Scientist: What surface does this antibody Fv cover on its target, primosomal replication protein N from a Burkholderiaceae bacterium?

The target sequence is: MNQLRIRGKPVAKSALRYTPAGIAVLEASFAHEATVTEAAAERTLTFEFAAIALGAVAQALDREPLGKPMTLEGFIAPRTRRSTRLVMHITEFKITD

The starting heavy and light chains are: VH: QVQLQQPGAELVKPGASVKLSCKASGYTFTSYYMHWVKQRPGRGLEWIGRIASVIGTTAYNEKFKSKATLTVDKPSSTAYMALSSLTSADSAVYYCARLDIYFLKSELYWGQGTTLTVSS VL: QAVVTQESALTTSPGETVTLTCRSSTGAITEDDDANWVQEKPDHLFTGLIGGTSNRIPGVPARFSGSLIGDKAALTITGGQTEDEAIYFCALDYNAHLVFGGGTKLTVL

Backbone model:
Amino acid sequence: MNQLRIRGKPVAKSALRYTPAGIAVLEASFAHEATVTEAAAERTLTFEFAAIALGAVAQALDREPLGKPMTLEGFIAPRTRRSTRLVMHITEFKITD
Amino acid sequence: QVQLQQPGAELVKPGASVKLSCKASGYTFTSYYMHWVKQRPGRGLEWIGRIASVIGTTAYNEKFKSKATLTVDKPSSTAYMALSSLTSADSAVYYCARLDIYFLKSELYWGQGTTLTVSS
Amino acid sequence: QAVVTQESALTTSPGETVTLTCRSSTGAITEDDDANWVQEKPDHLFTGLIGGTSNRIPGVPARFSGSLIGDKAALTITGGQTEDEAIYFCALDYNAHLVFGGGTKLTVL
Repeated sequence: MNQLRIRGKPVAKSALRYTPAGIAVLEASFAHEATVTEAAAERTLTFEFAAIALGAVAQALDREPLGKPMTLEGFIAPRTRRSTRLVMHITEFKITD
Repeated sequence: QVQLQQPGAELVKPGASVKLSCKASGYTFTSYYMHWVKQRPGRGLEWIGRIASVIGTTAYNEKFKSKATLTVDKPSSTAYMALSSLTSADSAVYYCARLDIYFLKSELYWGQGTTLTVSS
Repeated sequence: QAVVTQESALTTSPGETVTLTCRSSTGAITEDDDANWVQEKPDHLFTGLIGGTSNRIPGVPARFSGSLIGDKAALTITGGQTEDEAIYFCALDYNAHLVFGGGTKLTVL
């Protein structure tokens, strides 16, 4: 199981690019703020995280205005094959109010 | 083509404040961070901070947190850096830069810099 | 708090290969760090050379390459030219927070 659901606002994005096989690629940075409960204590999280989208999702995300809140779904993976840095791979998103 | 236009020089007195401008053209201003960098003669580069142009969220080098304030004006595609309580140590060249270095395919664009002189 | 350290000066000759290095006080530079290289020529002319440790920026001559060597990031100029005389800065990036090195003055004699 490798499933991630998170809210964020896109604050930066790459130009849309294509793999040699013709798959669209979009990289983006998201601002996240949430209050979570951990070990019976509330904790406020404020951070930015890196994400990538491929294919139709990349094209759809590229058309959206930056700064709007979104709910993102996807999975986490290493940035490159040997990296310990994780990025979110977005497989689906929805604009939130 | 990407251009970042800065005034060439500013002359101010100690204790005053100044607001440096950086007008962007040739790209979608709201899609990228704007970074600010300080260069003193004979001393390398110091990163001051960055601002997300779309929503105005910032990150600062701790050294500059009480010195610099970054803002943007989206309609004019202009980034600003305000520097407060100026001293001779603030005399430097200040660059705005679009540094897409967090993406795997980075692009790097620099303004020509504004020379700030703090002198009585 | 990170300190990024570079050679203060290096000398090379036209046609020679020279390697500039960049080291972090916080530990080895790895593929997880985004080492970047910029060139400064007279009158504050900055040109980006390498992003993401090894990605040559479009329009940069092929003689410039970026890599990791041991614990350091490296900029290699293969077959240096007289116009490569400049100051070269390394910057480490983590989520768009940057730390610059002190710069290496390269002299081409």

Colleague: It covers several strands and neighbouring loops. Numbering sequentially along each chain, the heavy chain lies over target Val11 to Ser14, Glu27 and Glu48, while the light chain meets a basic stretch from target Arg79 to Arg85. All structures and binding outcomes here come from computation, not measurement.

Scientist: Is the mutant with heavy-chain Tyr33Trp and Lys105Arg predicted to improve or spoil binding?

Colleague: It is predicted to spoil it badly. In CDR-H1, Tyr33 rests on target Val11, Ala12 and Ser29 and hydrogen-bonds to Glu48; in CDR-H3, Lys105 lies against target Arg17. The mutant has no reliable placement. Tryptophan is bulkier and lacks the hydroxyl, but either replacement could be responsible.

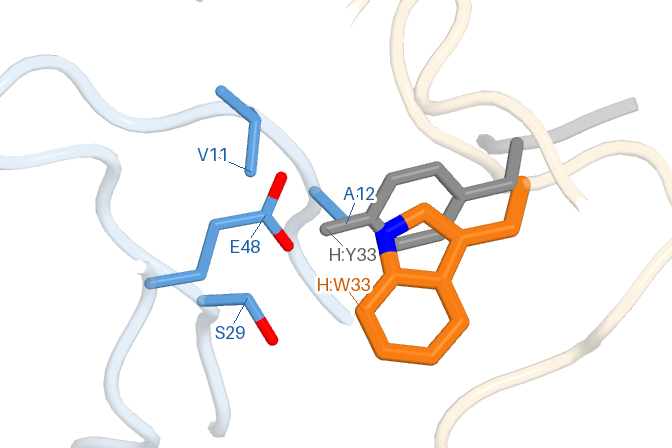
Heavy-chain Tyr33Trp, with the old side chain gray, the new one orange, and target Val11, Ala12, Ser29 and Glu48 blue. These views use one predicted model apiece and draw its polar contacts as dashes; the description keeps to bonds found in a majority of the models.

Scientist: How would you classify the predicted effect of heavy-chain Val54Ser with light-chain Asp32Arg?

Colleague: Strongly detrimental, again without a dependable structure. Val54 in CDR-H2 covers target Val11, Leu66 and Gly67, a nonpolar patch ill suited to serine. Asp32 in CDR-L1 hydrogen-bonds to target Ser83 and Thr84 beside Arg85, where arginine would add positive charge to a positive surface. Both could hurt.

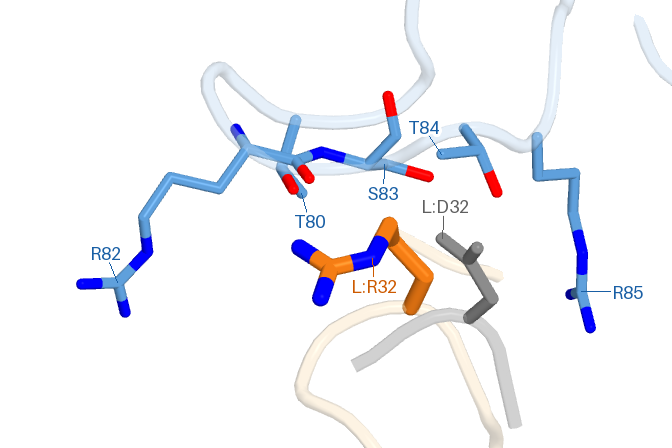
Light-chain Asp32Arg, overlaid on the earlier pose, near target Arg82, Ser83, Thr84 and Arg85.

Scientist: Does heavy-chain Thr30Asp with Val54Thr make a stronger or weaker predicted binder?

Colleague: A much weaker one, with no trustworthy pose. Thr30 in CDR-H1 only grazes target Val11 and Leu66, the patch under Val54. Threonine keeps valine's shape but swaps a methyl for a hydroxyl, and aspartate brings a charge. I infer that this patch disfavors polar groups, though neither replacement appears alone.

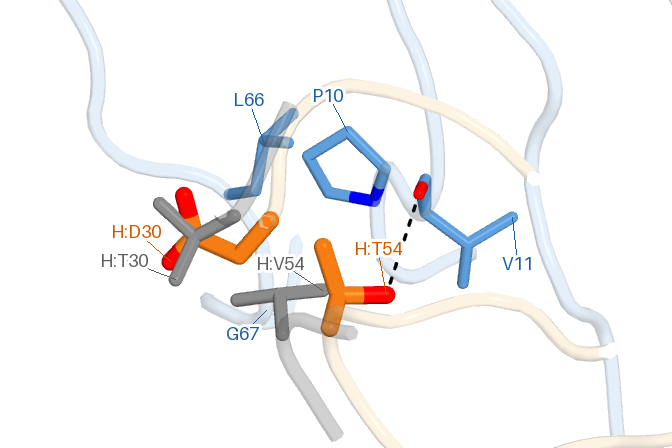
Heavy-chain Val54Thr and Thr30Asp beside target Val11, Leu66 and Gly67.

Scientist: Should we expect light-chain Asp32Trp alone to help or harm binding?

Colleague: The prediction is severe harm. Aspartate reaches both side chains and backbone along target Ser83 to Arg85, whereas the mutant cannot be placed with confidence. A large, neutral ring probably cannot reproduce those close polar contacts. The starting design remains the current lead.

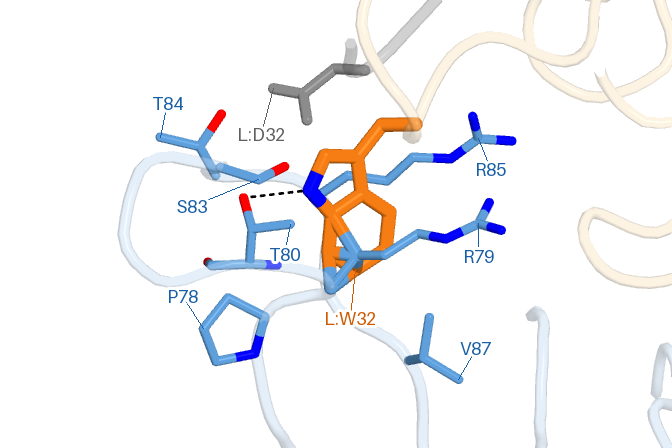
Light-chain Asp32Trp among target Arg79, Ser83, Thr84 and Arg85.

Scientist: Are heavy-chain Tyr102Trp and Leu104Phe together enhancing, neutral or detrimental for predicted affinity?

Colleague: Enhancing, so both enter the current lead. In CDR-H3, Tyr102 only skims the target, but Trp102 lies across target Ala12, Lys13, Ser14, Glu27 and Ala28. That is the former site of heavy-chain Phe103, which moves onto target Arg79. Phe104 keeps leucine's backbone hydrogen bond to target Glu27 and also reaches Arg17, Val25 and Ile52. The larger rings seem to let the loop cover more surface, though I cannot divide the credit.

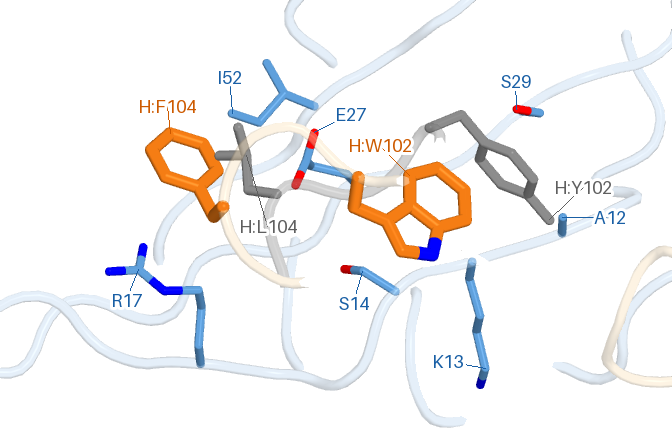
Heavy-chain Tyr102Trp and Leu104Phe, with the old binder overlaid on the new pose, near target Ala12, Lys13, Ser14, Arg17, Glu27 and Ile52.

Scientist: Which describes heavy-chain Tyr33Arg with Phe103Glu, a stronger or weaker modelled binder than the current lead?

Colleague: A far weaker one. Arg33 gains a salt bridge to target Glu48 but gives up tyrosine's packing on Val11 and Ala12. Glu103 keeps a backbone hydrogen bond to target Glu27, yet loses the packing on Arg79 and Thr80 and puts its negative charge near Glu27. The new salt bridge apparently cannot offset these costs.

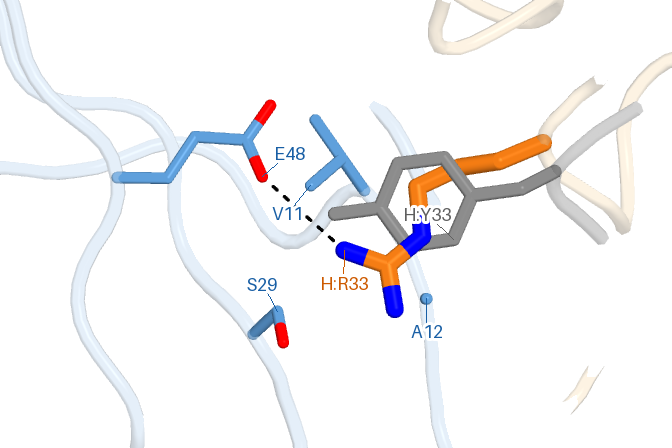
Heavy-chain Tyr33Arg beside target Val11, Ala12, Ser29 and Glu48.

Scientist: Does heavy-chain Lys105Gln tend to improve or spoil binding in the predictions?

Colleague: It tends to improve it, and joins the current lead. By now Lys105 makes only glancing contact with target Glu27. Glutamine settles against target Ser14 and hydrogen-bonds to the backbone of Ala15. A neutral amide plausibly suits this spot, offering a hydrogen bond without placing positive charge near target Arg17.

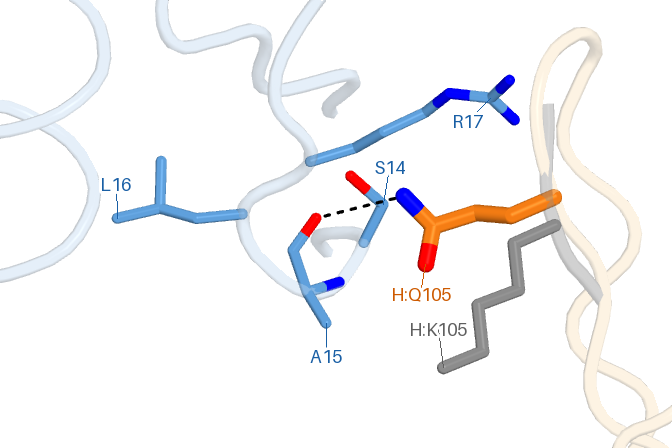
Heavy-chain Lys105Gln beside target Ser14, Ala15 and Arg17.

Scientist: How is heavy-chain Tyr33Asn with light-chain Glu31Leu expected to affect affinity?

Colleague: Detrimentally. The short Asn33 hardly reaches target Val11 and Ala12 and loses the hydrogen bond to Glu48. In CDR-L1, Glu31 hydrogen-bonds to target Arg79 and Thr80, while leucine merely brushes Arg79. Heavy-chain Ile55 gains target Lys9, but Phe104 loses target Ile52. Both replaced sites shed contacts, so either may contribute.

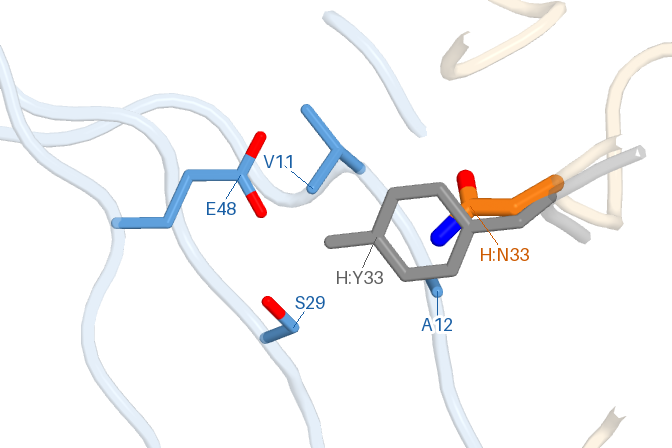
Heavy-chain Tyr33Asn near target Val11, Ala12, Ser29 and Glu48.

Scientist: Is heavy-chain Phe103Pro predicted to bind more strongly or more weakly than the current lead?

Colleague: Much more weakly. Proline has no backbone amide hydrogen, and the hydrogen bond to target Glu27 disappears along with the packing on Arg79 and Thr80. Neighbouring heavy-chain Trp102 also leaves target Ala12, Lys13 and Ser14, picking up Ala50. The damage appears to spread through the loop.

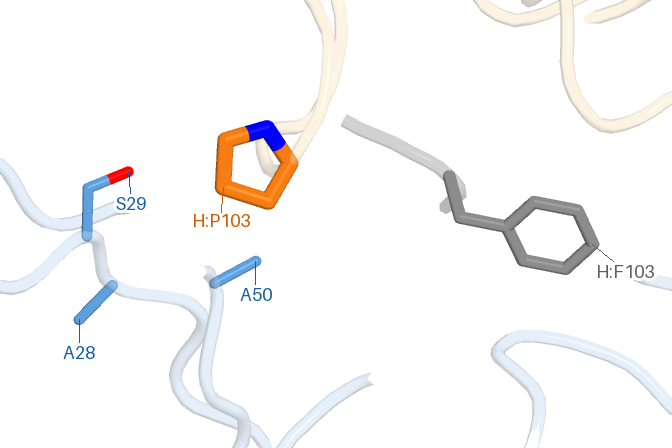
Heavy-chain Phe103Pro, with the old binder overlaid on the new pose, near target Ala28, Ser29 and Ala50.

Scientist: And would heavy-chain Phe103Pro together with Phe104Leu improve or spoil predicted binding?

Colleague: It would spoil it greatly. This time Pro103 rests on target Glu27 and Arg79, but still lacks the hydrogen bond. Leu104 retains only packing on Glu27, losing its backbone hydrogen bonds and its reach to target Arg17, Val25 and Ile52. Since proline alone is so costly, leucine's share is unclear.

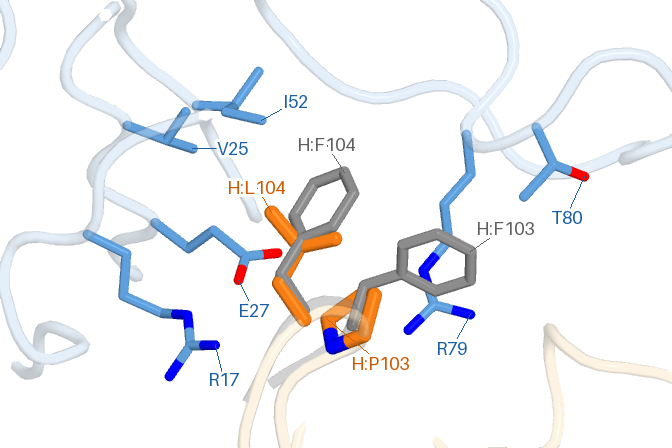
Heavy-chain Phe103Pro and Phe104Leu near target Arg17, Val25, Glu27, Ile52 and Arg79.

Scientist: How would you classify the computed effect of heavy-chain Gln105Asp with light-chain Asp32Asn?

Colleague: Detrimental. Asp105 lies against target Arg17 but abandons Ser14 and the backbone of Ala15. Asn32 preserves the hydrogen bonds to target Ser83 and Thr84, yet loses the packing on Arg85 and the salt bridge that aspartate makes with Arg79 in the current lead. Charge may therefore matter there as well as size, though the pairing leaves that open.

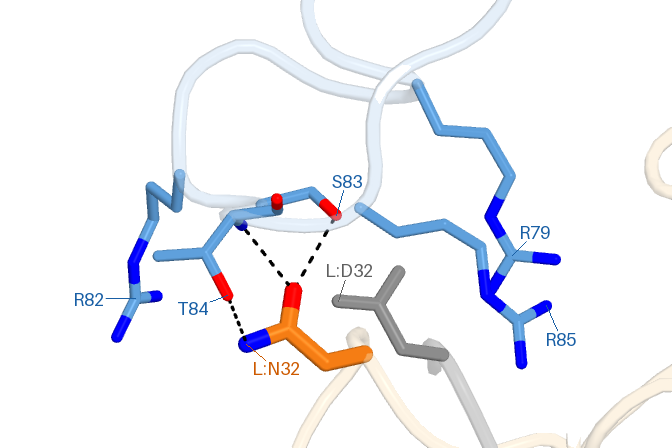
Light-chain Asp32Asn beside target Arg79, Ser83, Thr84 and Arg85.

Scientist: Is heavy-chain Arg50Tyr a stronger or a weaker binder in the model?

Colleague: A far weaker one, with no convincing placement. Arg50 in CDR-H2 forms a salt bridge with target Glu48, which neutral tyrosine cannot do. As this is the only replacement, it suggests that the charge pair helps anchor the interface.

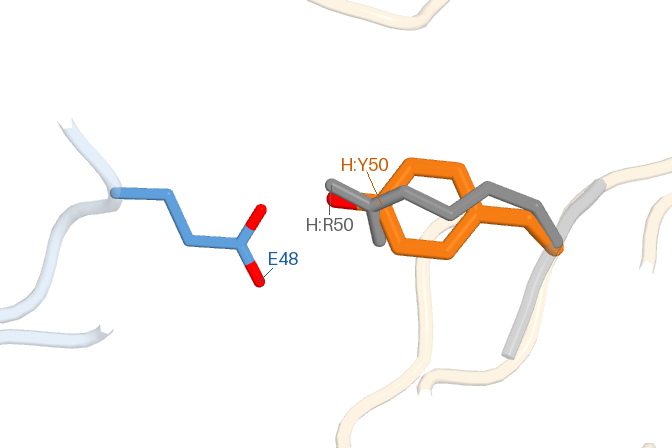
Heavy-chain Arg50Tyr, overlaid on the earlier pose, beside target Glu48.

Scientist: Does heavy-chain Ala52Ser tend to help or hinder predicted binding?

Colleague: It tends to hinder it. Alanine's methyl in CDR-H2 sits against target Val11, and serine keeps only a faint contact. The added hydroxyl finds no hydrogen-bond partner on the target, so it probably pays for shedding water with little in return.

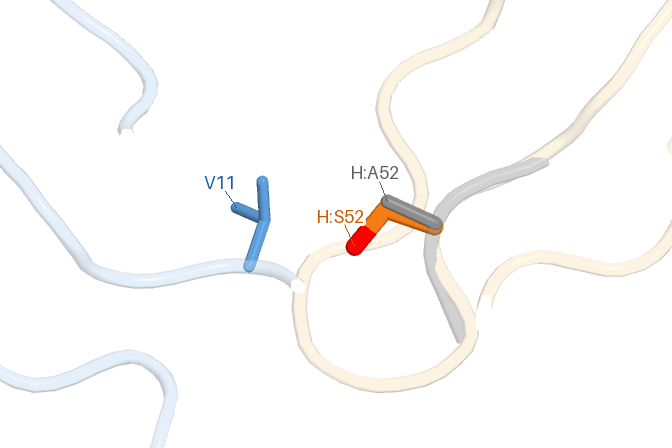
Heavy-chain Ala52Ser beside target Val11.

Scientist: Is heavy-chain Tyr32His with Ser53Pro predicted to be enhancing, neutral or detrimental?

Colleague: Enhancing, and both pass into the current lead. The contacts explain little. In CDR-H1, Tyr32 grazes target Val11 and Lys13, and histidine grazes Ala12 and Lys13. In CDR-H2, neither serine nor proline holds a lasting target contact. Elsewhere, heavy-chain Gln105 gains packing on target Arg17. Proline might steady its loop, but that is conjecture.

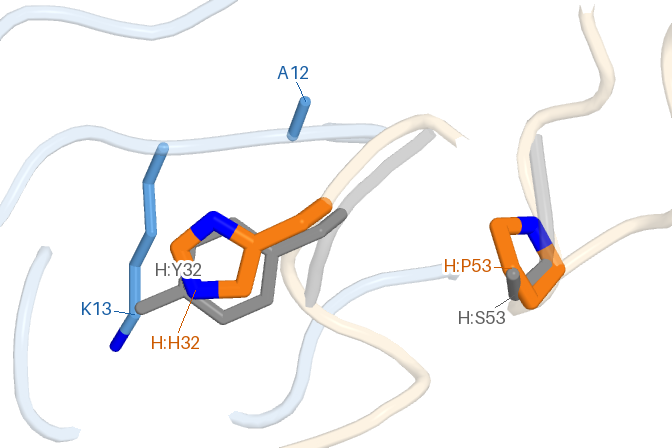
Heavy-chain Tyr32His and Ser53Pro, with target Ala12 and Lys13.

Scientist: Is light-chain Asn95Gly expected to be stronger or weaker than the current lead?

Colleague: Neither; its predicted binding is about equal, so it is not kept. Asn95 in CDR-L3 has no persistent target contact, and glycine just brushes target Arg85. Heavy-chain Ile55 also picks up target Lys9, without evident benefit.

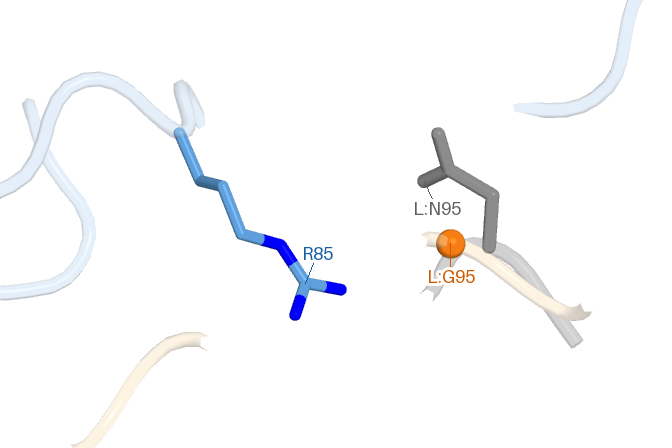
Light-chain Asn95Gly near target Arg85.

Scientist: Would light-chain Leu98Ile improve or spoil modelled binding?

Colleague: It seems to do neither, and leucine stays. This CDR-L3 position does not engage the target with either side chain, so exchanging similar nonpolar residues probably leaves the interface undisturbed.

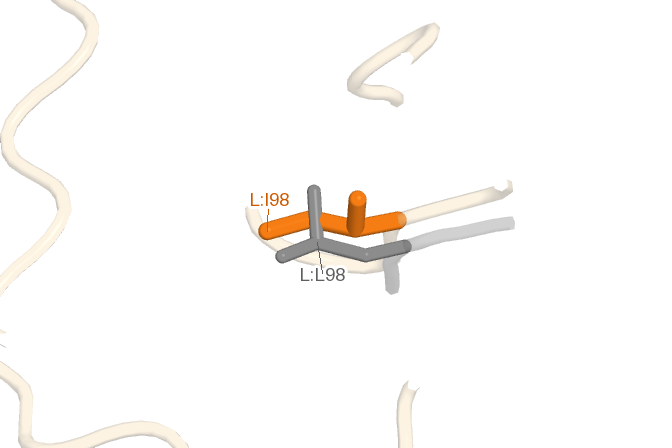
Light-chain Leu98Ile, with no target residue close enough to draw.

Scientist: How would you classify heavy-chain Phe103Ile for predicted affinity?

Colleague: Neutral, so phenylalanine stays. Isoleucine retains the backbone hydrogen bond to target Glu27 and the packing on Arg79, trading contact with Thr80 for Glu27. Considered alongside glutamate and proline, it suggests that this position needs a nonpolar side chain and a free backbone amide, with the aromatic ring optional.

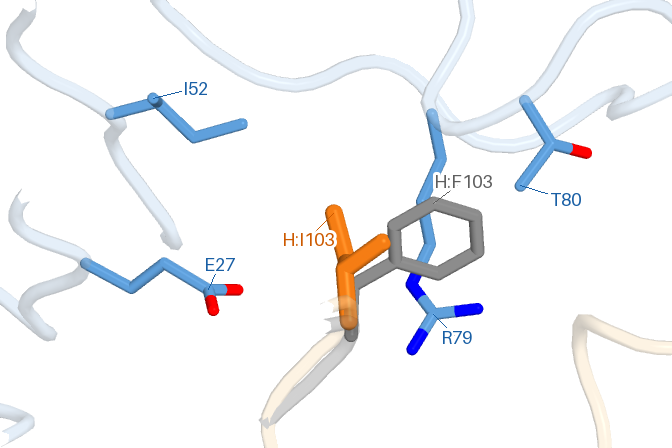
Heavy-chain Phe103Ile among target Glu27, Ile52, Arg79 and Thr80.

Scientist: Which design comes out best overall?

Colleague: The one carrying heavy-chain Tyr32His, Ser53Pro, Tyr102Trp, Leu104Phe and Lys105Gln, with the light chain unchanged. It is predicted to bind far better than the start, with a confidently modelled interface.

Its sequences are: VH: QVQLQQPGAELVKPGASVKLSCKASGYTFTSHYMHWVKQRPGRGLEWIGRIAPVIGTTAYNEKFKSKATLTVDKPSSTAYMALSSLTSADSAVYYCARLDIWFFQSELYWGQGTTLTVSS VL: QAVVTQESALTTSPGETVTLTCRSSTGAITEDDDANWVQEKPDHLFTGLIGGTSNRIPGVPARFSGSLIGDKAALTITGGQTEDEAIYFCALDYNAHLVFGGGTKLTVL

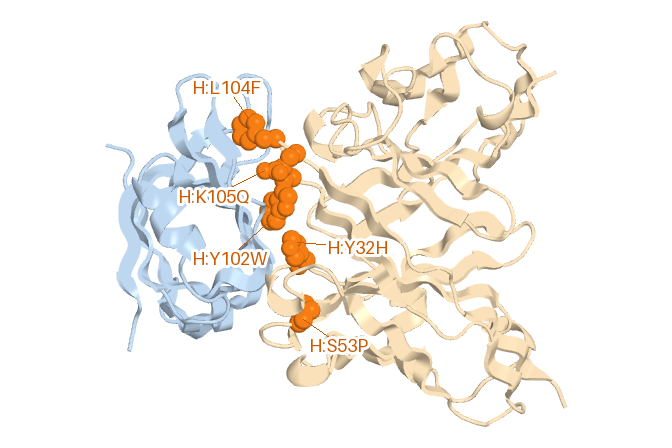
The whole final complex, with the target pale blue, the binder pale orange and the side chains that differ from the start as orange spheres.

Scientist: So what does this target want from a binder?

Colleague: The predictions favor broad CDR-H3 coverage: heavy-chain Trp102 over target Ala12 to Ser14, a nonpolar residue at heavy-chain 103 against target Arg79, and heavy-chain Phe104 on target Val25 and Ile52. The backbones of those last two positions hydrogen-bond to target Glu27, while neutral heavy-chain Gln105 reaches the backbone of target Ala15.

They also favor heavy-chain Arg50 and Tyr33 facing target Glu48, nonpolar heavy-chain Ala52 and Val54 on target Val11, and acidic light-chain Glu31, Asp32 and Asp34 along the basic stretch. Heavy-chain His32 and Pro53 are favored as a pair, for unclear reasons.

The clearest things to avoid are proline at heavy-chain 103, a bulky ring at light-chain 32, losing the salt bridge to target Glu48, and a hydroxyl at heavy-chain 52. Mutants with paired replacements also caution against other polar groups over target Val11 and like charges near target Glu27 or Arg85.